The target is a UPF0033 domain-containing protein from Tissierellia: MKTIDARGYSCPEPVLMTRRGIADAADSLTVLCDTEVSKENVSRFLKDAGYTVEAREIEDYFEILAERKG

The starting binder is an antibody Fv, with heavy and light variable domains: VH: EVQLVQSGAEVKKPGESLKISCKGSGYSYRSLKISWVRQMPGKGLEWMGFIDAYYNSINYAPSFQGQVTISADKSISTAYLQWSSLKASDTAMYYCARRGGRKVYPSFESWGQGTLVTVSS VL: DIQMTQSPSSLSASVGDRVTITCRASQSINSYLAWYQQKPGKAPKLLIYAASNLLSGVPSRFSGSGSGTDFTLTISSLQPEDFATYYCQQGYSRPWTFGQGTKVEIK

Structure prediction before any mutation:
Amino acid sequence: MKTIDARGYSCPEPVLMTRRGIADAADSLTVLCDTEVSKENVSRFLKDAGYTVEAREIEDYFEILAERKG
Amino acid sequence: EVQLVQSGAEVKKPGESLKISCKGSGYSYRSLKISWVRQMPGKGLEWMGFIDAYYNSINYAPSFQGQVTISADKSISTAYLQWSSLKASDTAMYYCARRGGRKVYPSFESWGQGTLVTVSS
Amino acid sequence: DIQMTQSPSSLSASVGDRVTITCRASQSINSYLAWYQQKPGKAPKLLIYAASNLLSGVPSRFSGSGSGTDFTLTISSLQPEDFATYYCQQGYSRPWTFGQGTKVEIK
């Protein structure tokens, strides 16, 4: 499972990190981010890139789990 | 009741290796996230990087990338800062610190007591 | 990297004085600004997060204001225990950076 840790970054960096992280067509990944805005933007980017996405709120951050469709 | 307890002061010579520790308690295992902060004598604070032991995620400030190694042992809730070959310029106070809760902002609510590292010939 | 510049670098004040310390960021950091107090030989202590929110247990004489690039820490009536060095820190984007510090000394 690939993990992209974007905590400590503000937009647009979490989306850019995620884009770089899926360049090798990873089957699944986890993205970590600090803000609601980053969670929404990363989730939208991953959905548009062909992933199913589940995001959840942990104590002090958001965890986004993504798996490639099909 | 988050507590961060660091290893004791070190006096070393240039070229020697060193590994200092920061043991945390009072938070869940998913929350073992530790930053290291350097303070050179008479100077301000510098964030060096952080580790999240749950995800095995290690992230360095650019100026410290390749200069130190940050690691952790999740089984004993301990983070480490390590040098393979110390320099006199590594003389400093080193703090471990932990971010506060979801107050939205990266701020360090919990700090260890500091580990003074002195490197001299 | 986002540079944080504090002013003044040091100041001398008497008990009871109103003290103002400023912090300027090299780019907008919204309200992602924290203030710390540090006494010699001790770890920094968080006072204010998100520019203006006082941490529980911190005396009400401390206050913070600002957003964007310009921020202020104010101590309304300086007490003997407030003689220390104060640091601002941006949490907007990594690497998280601190101001160079403001030393508050006894006049």

The site has an acidic side, where target Glu57, Glu59, Asp60 and Glu63 run through two strands and their connecting loop. It also takes in target Asp5, Leu32, Asp34 and a loop running from Arg7 to Ser10. At the start, the heavy chain's complementarity-determining regions (CDRs) meet the acidic residues and target Arg7, while light CDR-L3 lies along the Arg7 loop.

Residues are numbered sequentially along each chain, and binder residues are called heavy or light. All structures and mutation effects here are computed, not measured. Each trial is made from, and compared with, the best design so far, called the parent sequence.

## Trial 1: heavy 57 and 99

As a result of heavy Ser57Gly/Arg99Lys, predicted affinity decreases sharply. In the parent sequence, heavy Ser57 in CDR-H2 hydrogen-bonds to target Asp5, and heavy Arg99 in CDR-H3 forms a salt bridge with target Asp34. Glycine has no hydroxyl, and lysine keeps the charge with less reach. The variant cannot be placed reliably on the target, so its contacts are unknown, and either mutation could be responsible.

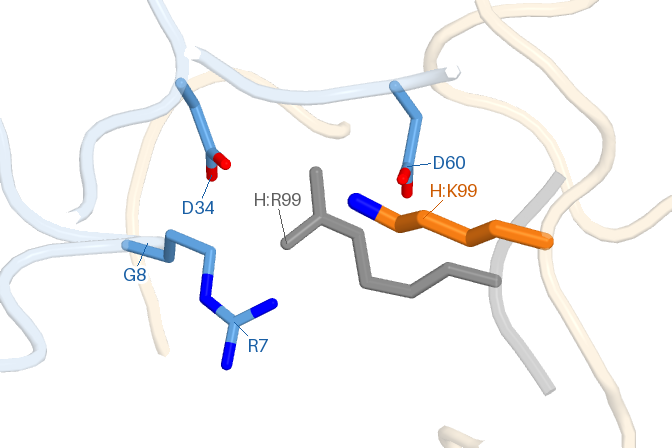
Heavy Arg99Lys, with the old side chain gray, the new one orange, and target Arg7, Gly8, Asp34 and Asp60 blue. Only one of the repeated predictions is pictured each time, with dashes for its possible hydrogen bonds; the discussion ignores those that don't recur across predictions.

## Trial 2: heavy 31 and 57

The modelled grip of the heavy Ser31Thr/Ser57Ala variant on the target loosens. Heavy Ser31 in CDR-H1 hydrogen-bonds to target Glu59, and threonine keeps that hydroxyl while adding a methyl group. Alanine removes the hydroxyl facing target Asp5. No dependable pose emerges, but this second setback involving heavy Ser57 suggests that its hydrogen bond is useful.

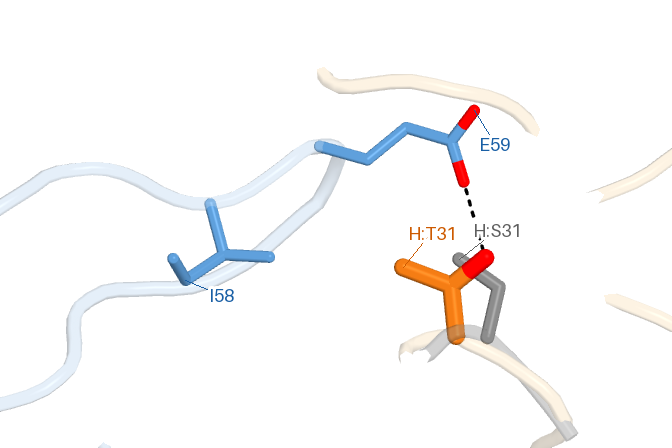
Heavy Ser31Thr beside target Ile58 and Glu59.

## Trial 3: heavy 106 and light 94

Heavy Pro106Lys/light Arg94Phe: a worse predicted binder. Heavy Pro106 in CDR-H3 has no stable contact to lose. Light Arg94 in CDR-L3, however, lies against target Gly8 and Tyr9 and hydrogen-bonds to Tyr9 and the backbones of Arg7 and Gly8. Phenylalanine puts a rigid ring there, but the variant's placement is too uncertain to show which mutation hurts.

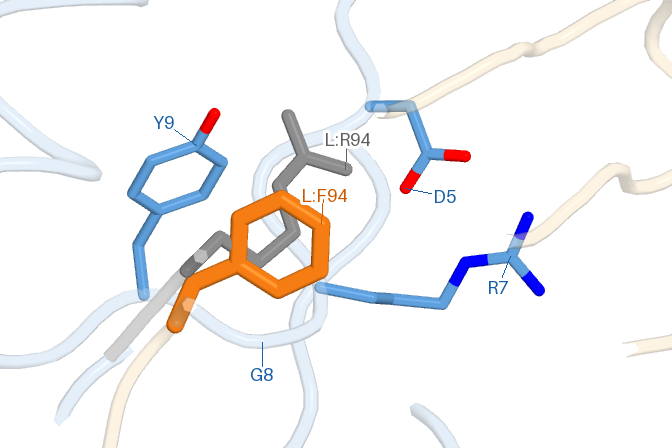
Light Arg94Phe with target Asp5, Arg7, Gly8 and Tyr9.

## Trial 4: heavy 55 and light 96

With heavy Tyr55Phe/light Trp96Phe on the binder, computed affinity falls far below that of the parent sequence. Heavy Tyr55 in CDR-H2 rests against target Thr3, Leu32, Tyr61 and Glu63, hydrogen-bonding to the last two. Light Trp96 in CDR-L3 covers target Gly8. Both positions stay aromatic, so the missing hydroxyl or the smaller ring may be the cost, although there is no trustworthy pose to check.

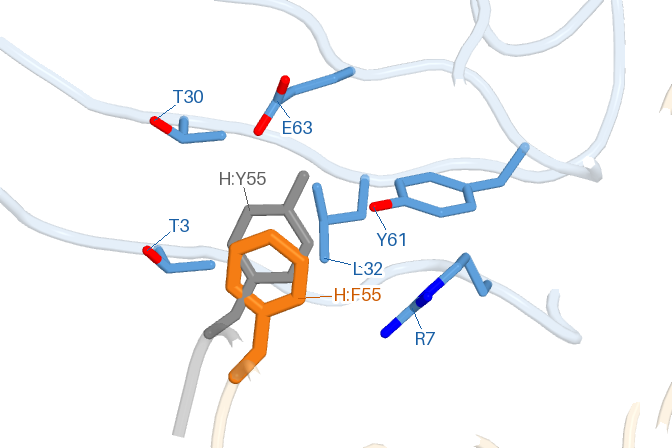
Heavy Tyr55Phe among target Thr3, Leu32, Tyr61 and Glu63.

## Trial 5: heavy 31 and 52

As a result of heavy Ser31Arg/Asp52Trp, expected affinity drops steeply. Arginine might seem to suit target Glu59, the partner of heavy Ser31. Tryptophan, though, replaces the small CDR-H2 carboxylate that pairs with target Arg7. Trading a salt bridge for bulk plausibly hurts, but the variant has no well-defined pose and the two effects cannot be separated.

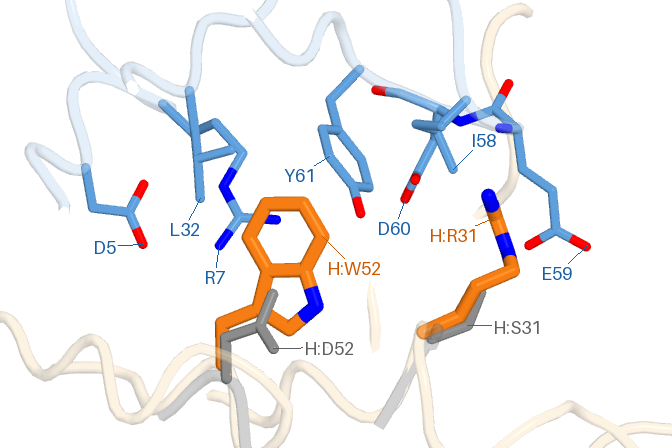
Heavy Ser31Arg/Asp52Trp laid onto the parent sequence's pose, with target Asp5, Arg7, Glu59 and Asp60.

## Trial 6: heavy 106

The predicted grip of the heavy Pro106Arg variant tightens greatly. Where proline makes no lasting contact, arginine reaches from CDR-H3 to form a salt bridge with target Asp34, lie against Gly8, and hydrogen-bond to Ser10 and the Tyr9 backbone. Its broad, positive guanidinium group can serve an acid and neighbouring polar groups together, which probably explains the gain. Nearby, the backbone of heavy Gly101 picks up a hydrogen bond to target Asp60. This variant becomes the parent sequence.

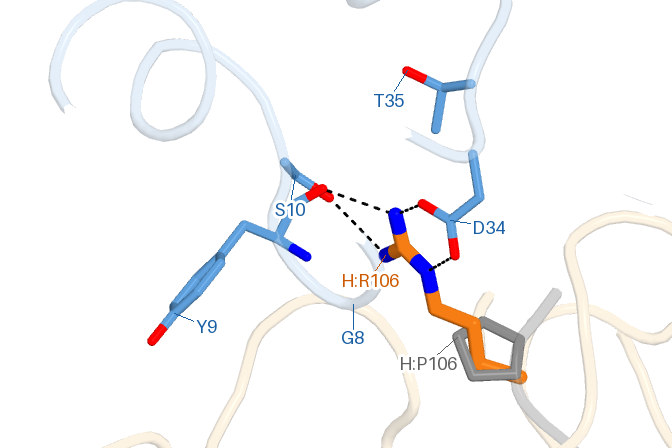
Heavy Pro106Arg with target Gly8, Tyr9, Ser10 and Asp34.

## Trial 7: heavy 103 and 106

Heavy Lys103Gly/Arg106Gln: a weaker binder in the prediction. Heavy position 103, in CDR-H3, only grazes the target as either lysine or glycine. Heavy Gln106 still hydrogen-bonds to target Asp34, but gives up the salt bridge and the contacts from Gly8 to Ser10. That loss is the likelier cause, suggesting that a neutral polar group is an incomplete substitute for arginine.

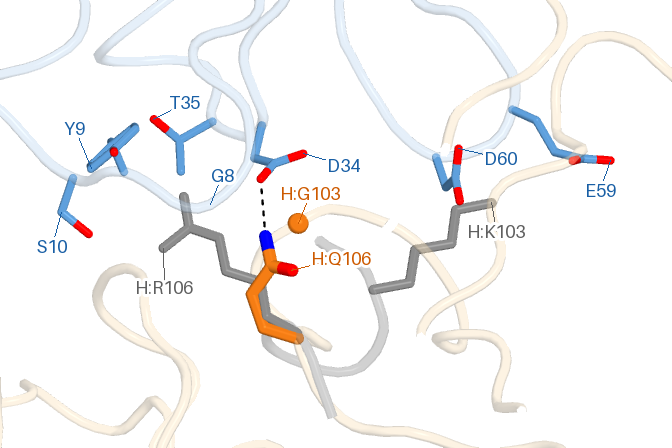
Heavy Lys103Gly/Arg106Gln with target Gly8, Ser10, Asp34, Glu59 and Asp60.

## Trial 8: heavy 106 and light 92

With heavy Arg106Tyr/light Tyr92Gln, modelled affinity is greatly decreased relative to the parent sequence. Light Tyr92 in CDR-L3 leans on target Ser10 and hydrogen-bonds to it through its backbone. Glutamine could keep a backbone bond, whereas tyrosine at heavy 106 cannot keep the salt bridge to target Asp34. The new contacts remain unresolved, so this reading rests on chemistry alone.

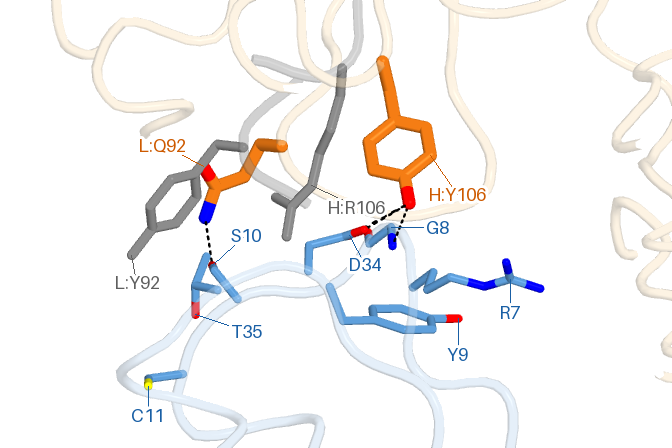
Heavy Arg106Tyr/light Tyr92Gln near target Gly8, Tyr9, Ser10 and Asp34.

## Trial 9: light 93 and 94

As a result of light Ser93Asn/Arg94Leu, predicted affinity increases. In CDR-L3, light Ser93 only brushes the target, while asparagine reaches far enough to hydrogen-bond to the backbone of target Ser10. Light Leu94 loses arginine's hydrogen bonds to target Arg7 and Tyr9, yet keeps the backbone bond to Gly8 and the packing against Gly8 and Tyr9. The gain may come from the new bond, from less positive charge near target Arg7, or from both. Both mutations join the parent sequence.

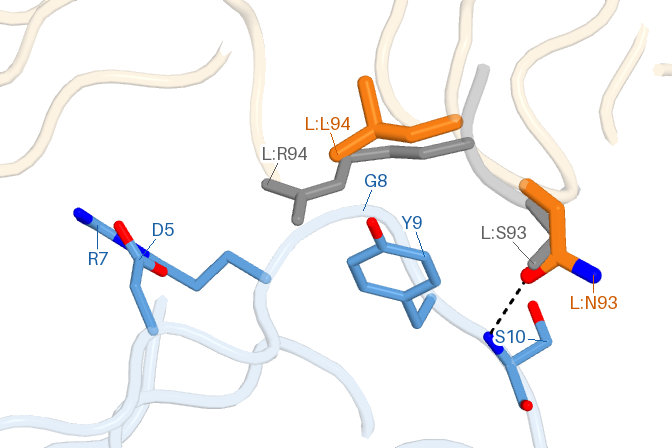
Light Ser93Asn/Arg94Leu along target Arg7, Gly8, Tyr9 and Ser10.

## Trial 10: heavy 101 and light 92

The computed grip of the heavy Gly101Ala/light Tyr92Thr variant loosens. Alanine in CDR-H3 loses the backbone hydrogen bond to target Asp60, perhaps because that geometry needs glycine's flexibility. Light Thr92 still bonds to target Ser10 through its backbone but lacks tyrosine's packing. Heavy Arg30 also loses its packing against target Ile58, and contacts gained elsewhere apparently do not compensate.

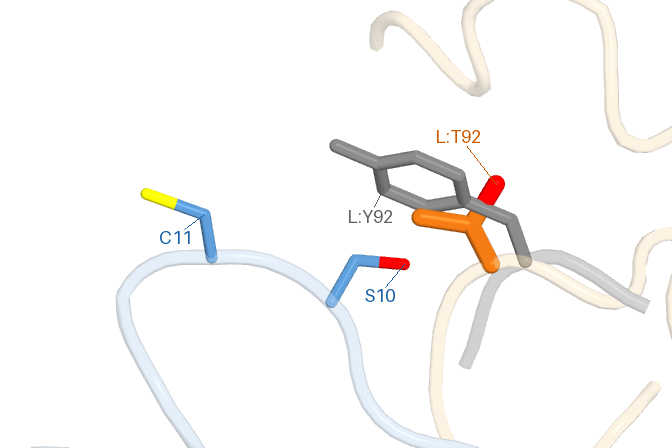
Light Tyr92Thr beside target Ser10 and Cys11.

## Trial 11: heavy 31 and 57

Heavy Ser31Asp/Ser57Pro: a poorer binder, as modelled. Heavy Asp31 replaces a hydrogen bond to target Glu59 with a negative charge close to Glu59 and Asp60, which should repel it. Heavy Pro57 still touches target Asp5 but cannot donate a hydrogen bond. The bonds from heavy Tyr55 to target Tyr61 and from heavy Gly101 to target Asp60 also disappear.

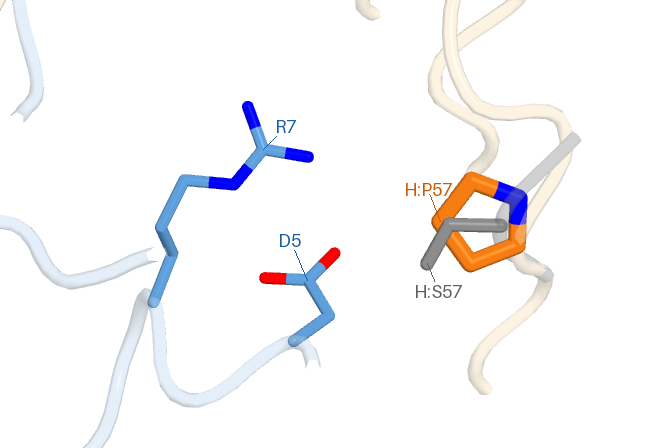
Heavy Ser57Pro with target Asp5 and Arg7.

## Trial 12: heavy 106

With heavy Arg106Pro on the binder, predicted affinity is far lower than that of the parent sequence. Restoring proline removes this position's contacts with target Gly8, Tyr9, Ser10 and Asp34, and heavy Gly101 lets go of target Asp60. As a lone reversal of trial 6, this shows that the arginine still matters after the light chain has changed.

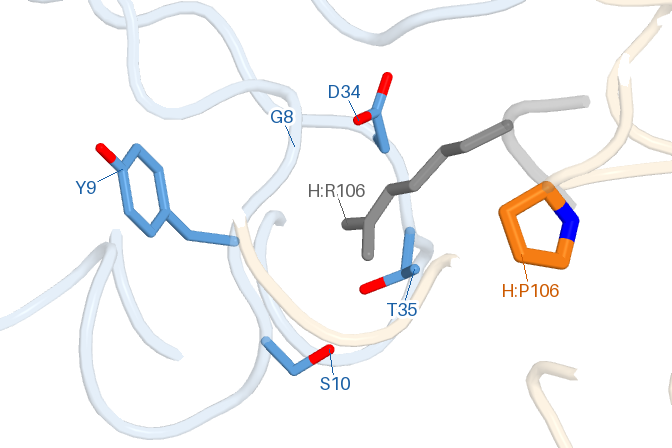
Heavy Arg106Pro with target Gly8, Tyr9, Ser10 and Asp34.

## Trial 13: heavy 55 and 106

As a result of heavy Tyr55Phe/Arg106Ser, computed affinity decreases markedly. Heavy Tyr55 hydrogen-bonds to target Tyr61 and Glu63, and phenylalanine lacks its hydroxyl. Serine is uncharged and probably too short to span target Asp34 and Ser10. The complex cannot be modelled with confidence, and losing heavy Arg106 could suffice to explain the result, so the hydroxyl's own worth stays open.

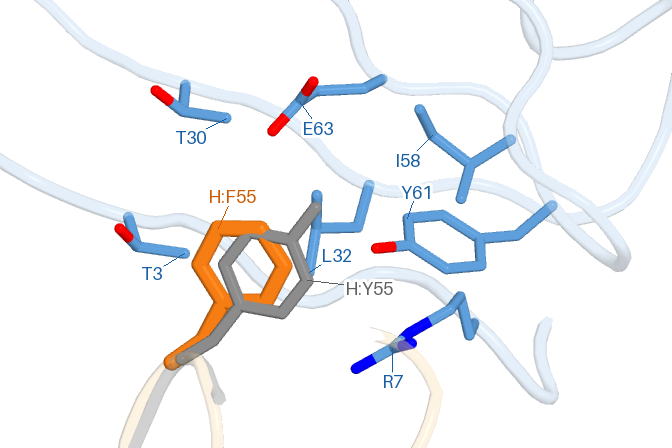
Heavy Tyr55Phe near target Leu32, Ile58, Tyr61 and Glu63.

## Trial 14: heavy 52 and light 93

The expected grip of the heavy Asp52Phe/light Asn93Ser variant loosens greatly. The mutations remove the acid that pairs with target Arg7 and the amide that reaches the Ser10 backbone, and no reliable pose is found. Earlier parent sequences tolerate light Ser93, so suspicion falls more on the aromatic ring at heavy 52, as in trial 5.

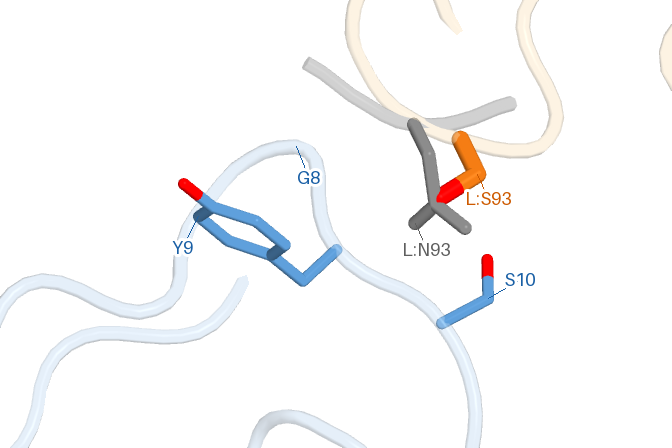
Light Asn93Ser beside target Gly8, Tyr9 and Ser10.

## Trial 15: heavy 106 and light 94

Heavy Arg106Phe/light Leu94Pro: a much worse predicted binder. Phenylalanine offers neither a charge for target Asp34 nor side-chain hydrogen bonds for Tyr9 and Ser10. Proline lacks an amide hydrogen and restricts the backbone, which could disrupt the bond between light 94 and target Gly8. With the variant's position on the target uncertain, both explanations remain inferences.

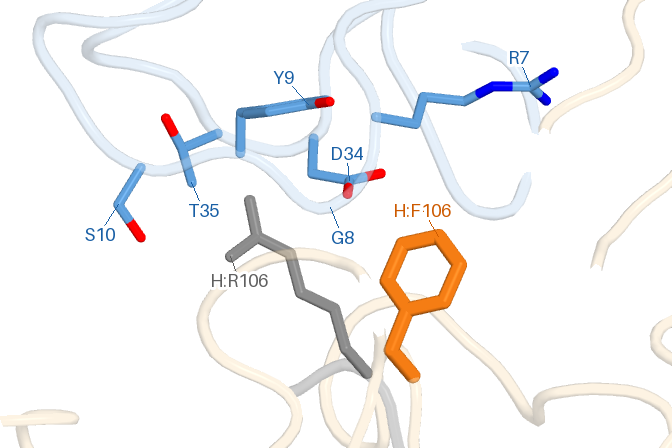
Heavy Arg106Phe with target Gly8, Tyr9, Ser10 and Asp34.

## Trial 16: heavy 100

With heavy Gly100Arg, modelled affinity is decreased relative to the parent sequence. This CDR-H3 glycine just skims target Asp60, yet arginine finds no consistent partner there. Meanwhile heavy Lys33 loses its salt bridge to target Asp60, and heavy Arg99 no longer presses against target Arg7. The added bulk may shift the loop, though these contacts do not settle the cause.

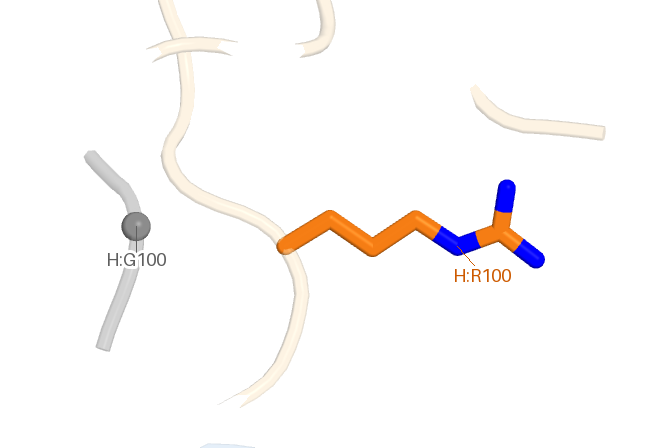
Heavy Gly100Arg, with the old binder laid onto the new pose and no target residue close enough to draw.

## Trial 17: heavy 33 and 99

As a result of heavy Lys33Thr/Arg99Trp, predicted affinity increases. Heavy Lys33 in CDR-H1 and heavy Arg99 in CDR-H3 both hold positive charge near target Arg7. Replacing them sacrifices the lysine's salt bridge to target Asp60 and the arginine's hydrogen bond to the Arg7 backbone. Threonine only grazes target Arg7, and tryptophan only grazes Asp34 and Asp60, so their own contacts explain little. Relief of repulsion is plausible, although neither mutation is tested alone. Both are kept.

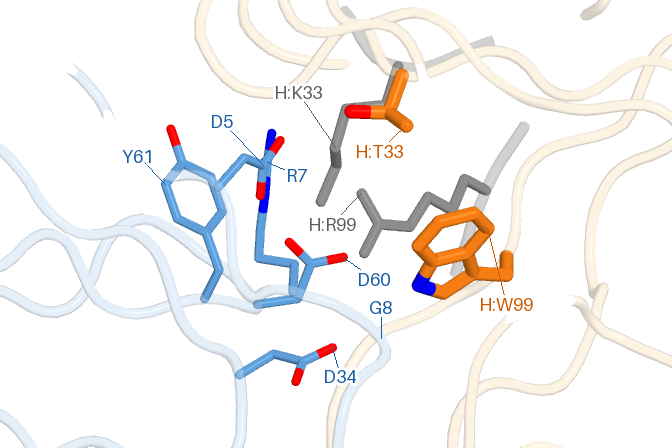
Heavy Lys33Thr/Arg99Trp with target Arg7, Asp34 and Asp60.

## The resulting design

The best design carries heavy Lys33Thr/Arg99Trp/Pro106Arg and light Ser93Asn/Arg94Leu, and is predicted to bind far better than the start: VH: EVQLVQSGAEVKKPGESLKISCKGSGYSYRSLTISWVRQMPGKGLEWMGFIDAYYNSINYAPSFQGQVTISADKSISTAYLQWSSLKASDTAMYYCARWGGRKVYRSFESWGQGTLVTVSS VL: DIQMTQSPSSLSASVGDRVTITCRASQSINSYLAWYQQKPGKAPKLLIYAASNLLSGVPSRFSGSGSGTDFTLTISSLQPEDFATYYCQQGYNLPWTFGQGTKVEIK

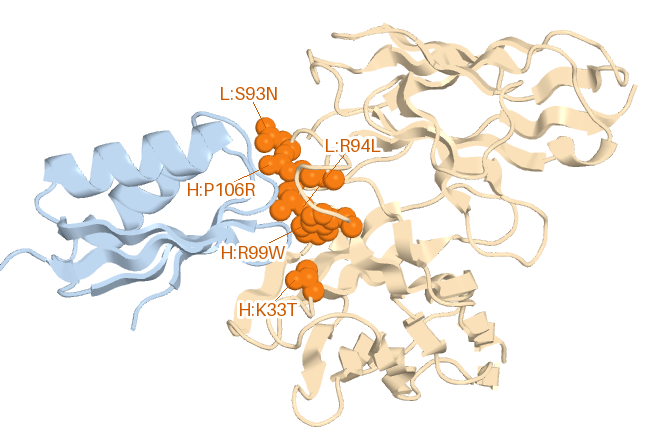
The whole final complex, with the target pale blue, the binder pale orange, and side chains that differ from the start as orange spheres.

## What this target wants

The predictions most clearly favor arginine at heavy 106, linking target Asp34 to Gly8, Tyr9 and Ser10. Single mutations support it in both directions, and every variant that replaces it fares worse.

The other preferences rest mostly on paired mutations and are less certain. In the heavy chain, the predictions favor an acid at 52 for target Arg7, tyrosine at 55 for target Leu32, Tyr61 and Glu63, and small hydroxyl-bearing serines at 31 and 57 for target Glu59 and Asp5. They also favor glycines at heavy 100 and 101 and uncharged residues at heavy 33 and 99. In the final model, heavy Arg30, Arg98 and Arg102 pair with target Glu63, Asp60 and Glu57 respectively, though no trial tests them.

Along the target loop from Gly8 to Ser10, the predictions favor close packing and hydrogen bonds involving the backbone, supplied by aromatic light Tyr92 and Trp96, polar light Asn93 and aliphatic light Leu94.

They disfavor aromatic bulk at heavy 52, an acid at heavy 31, proline at heavy 57 or light 94, and positive charge crowded around target Arg7. Even on this largely acidic site, added positive charge appears to help only where it can reach a specific partner.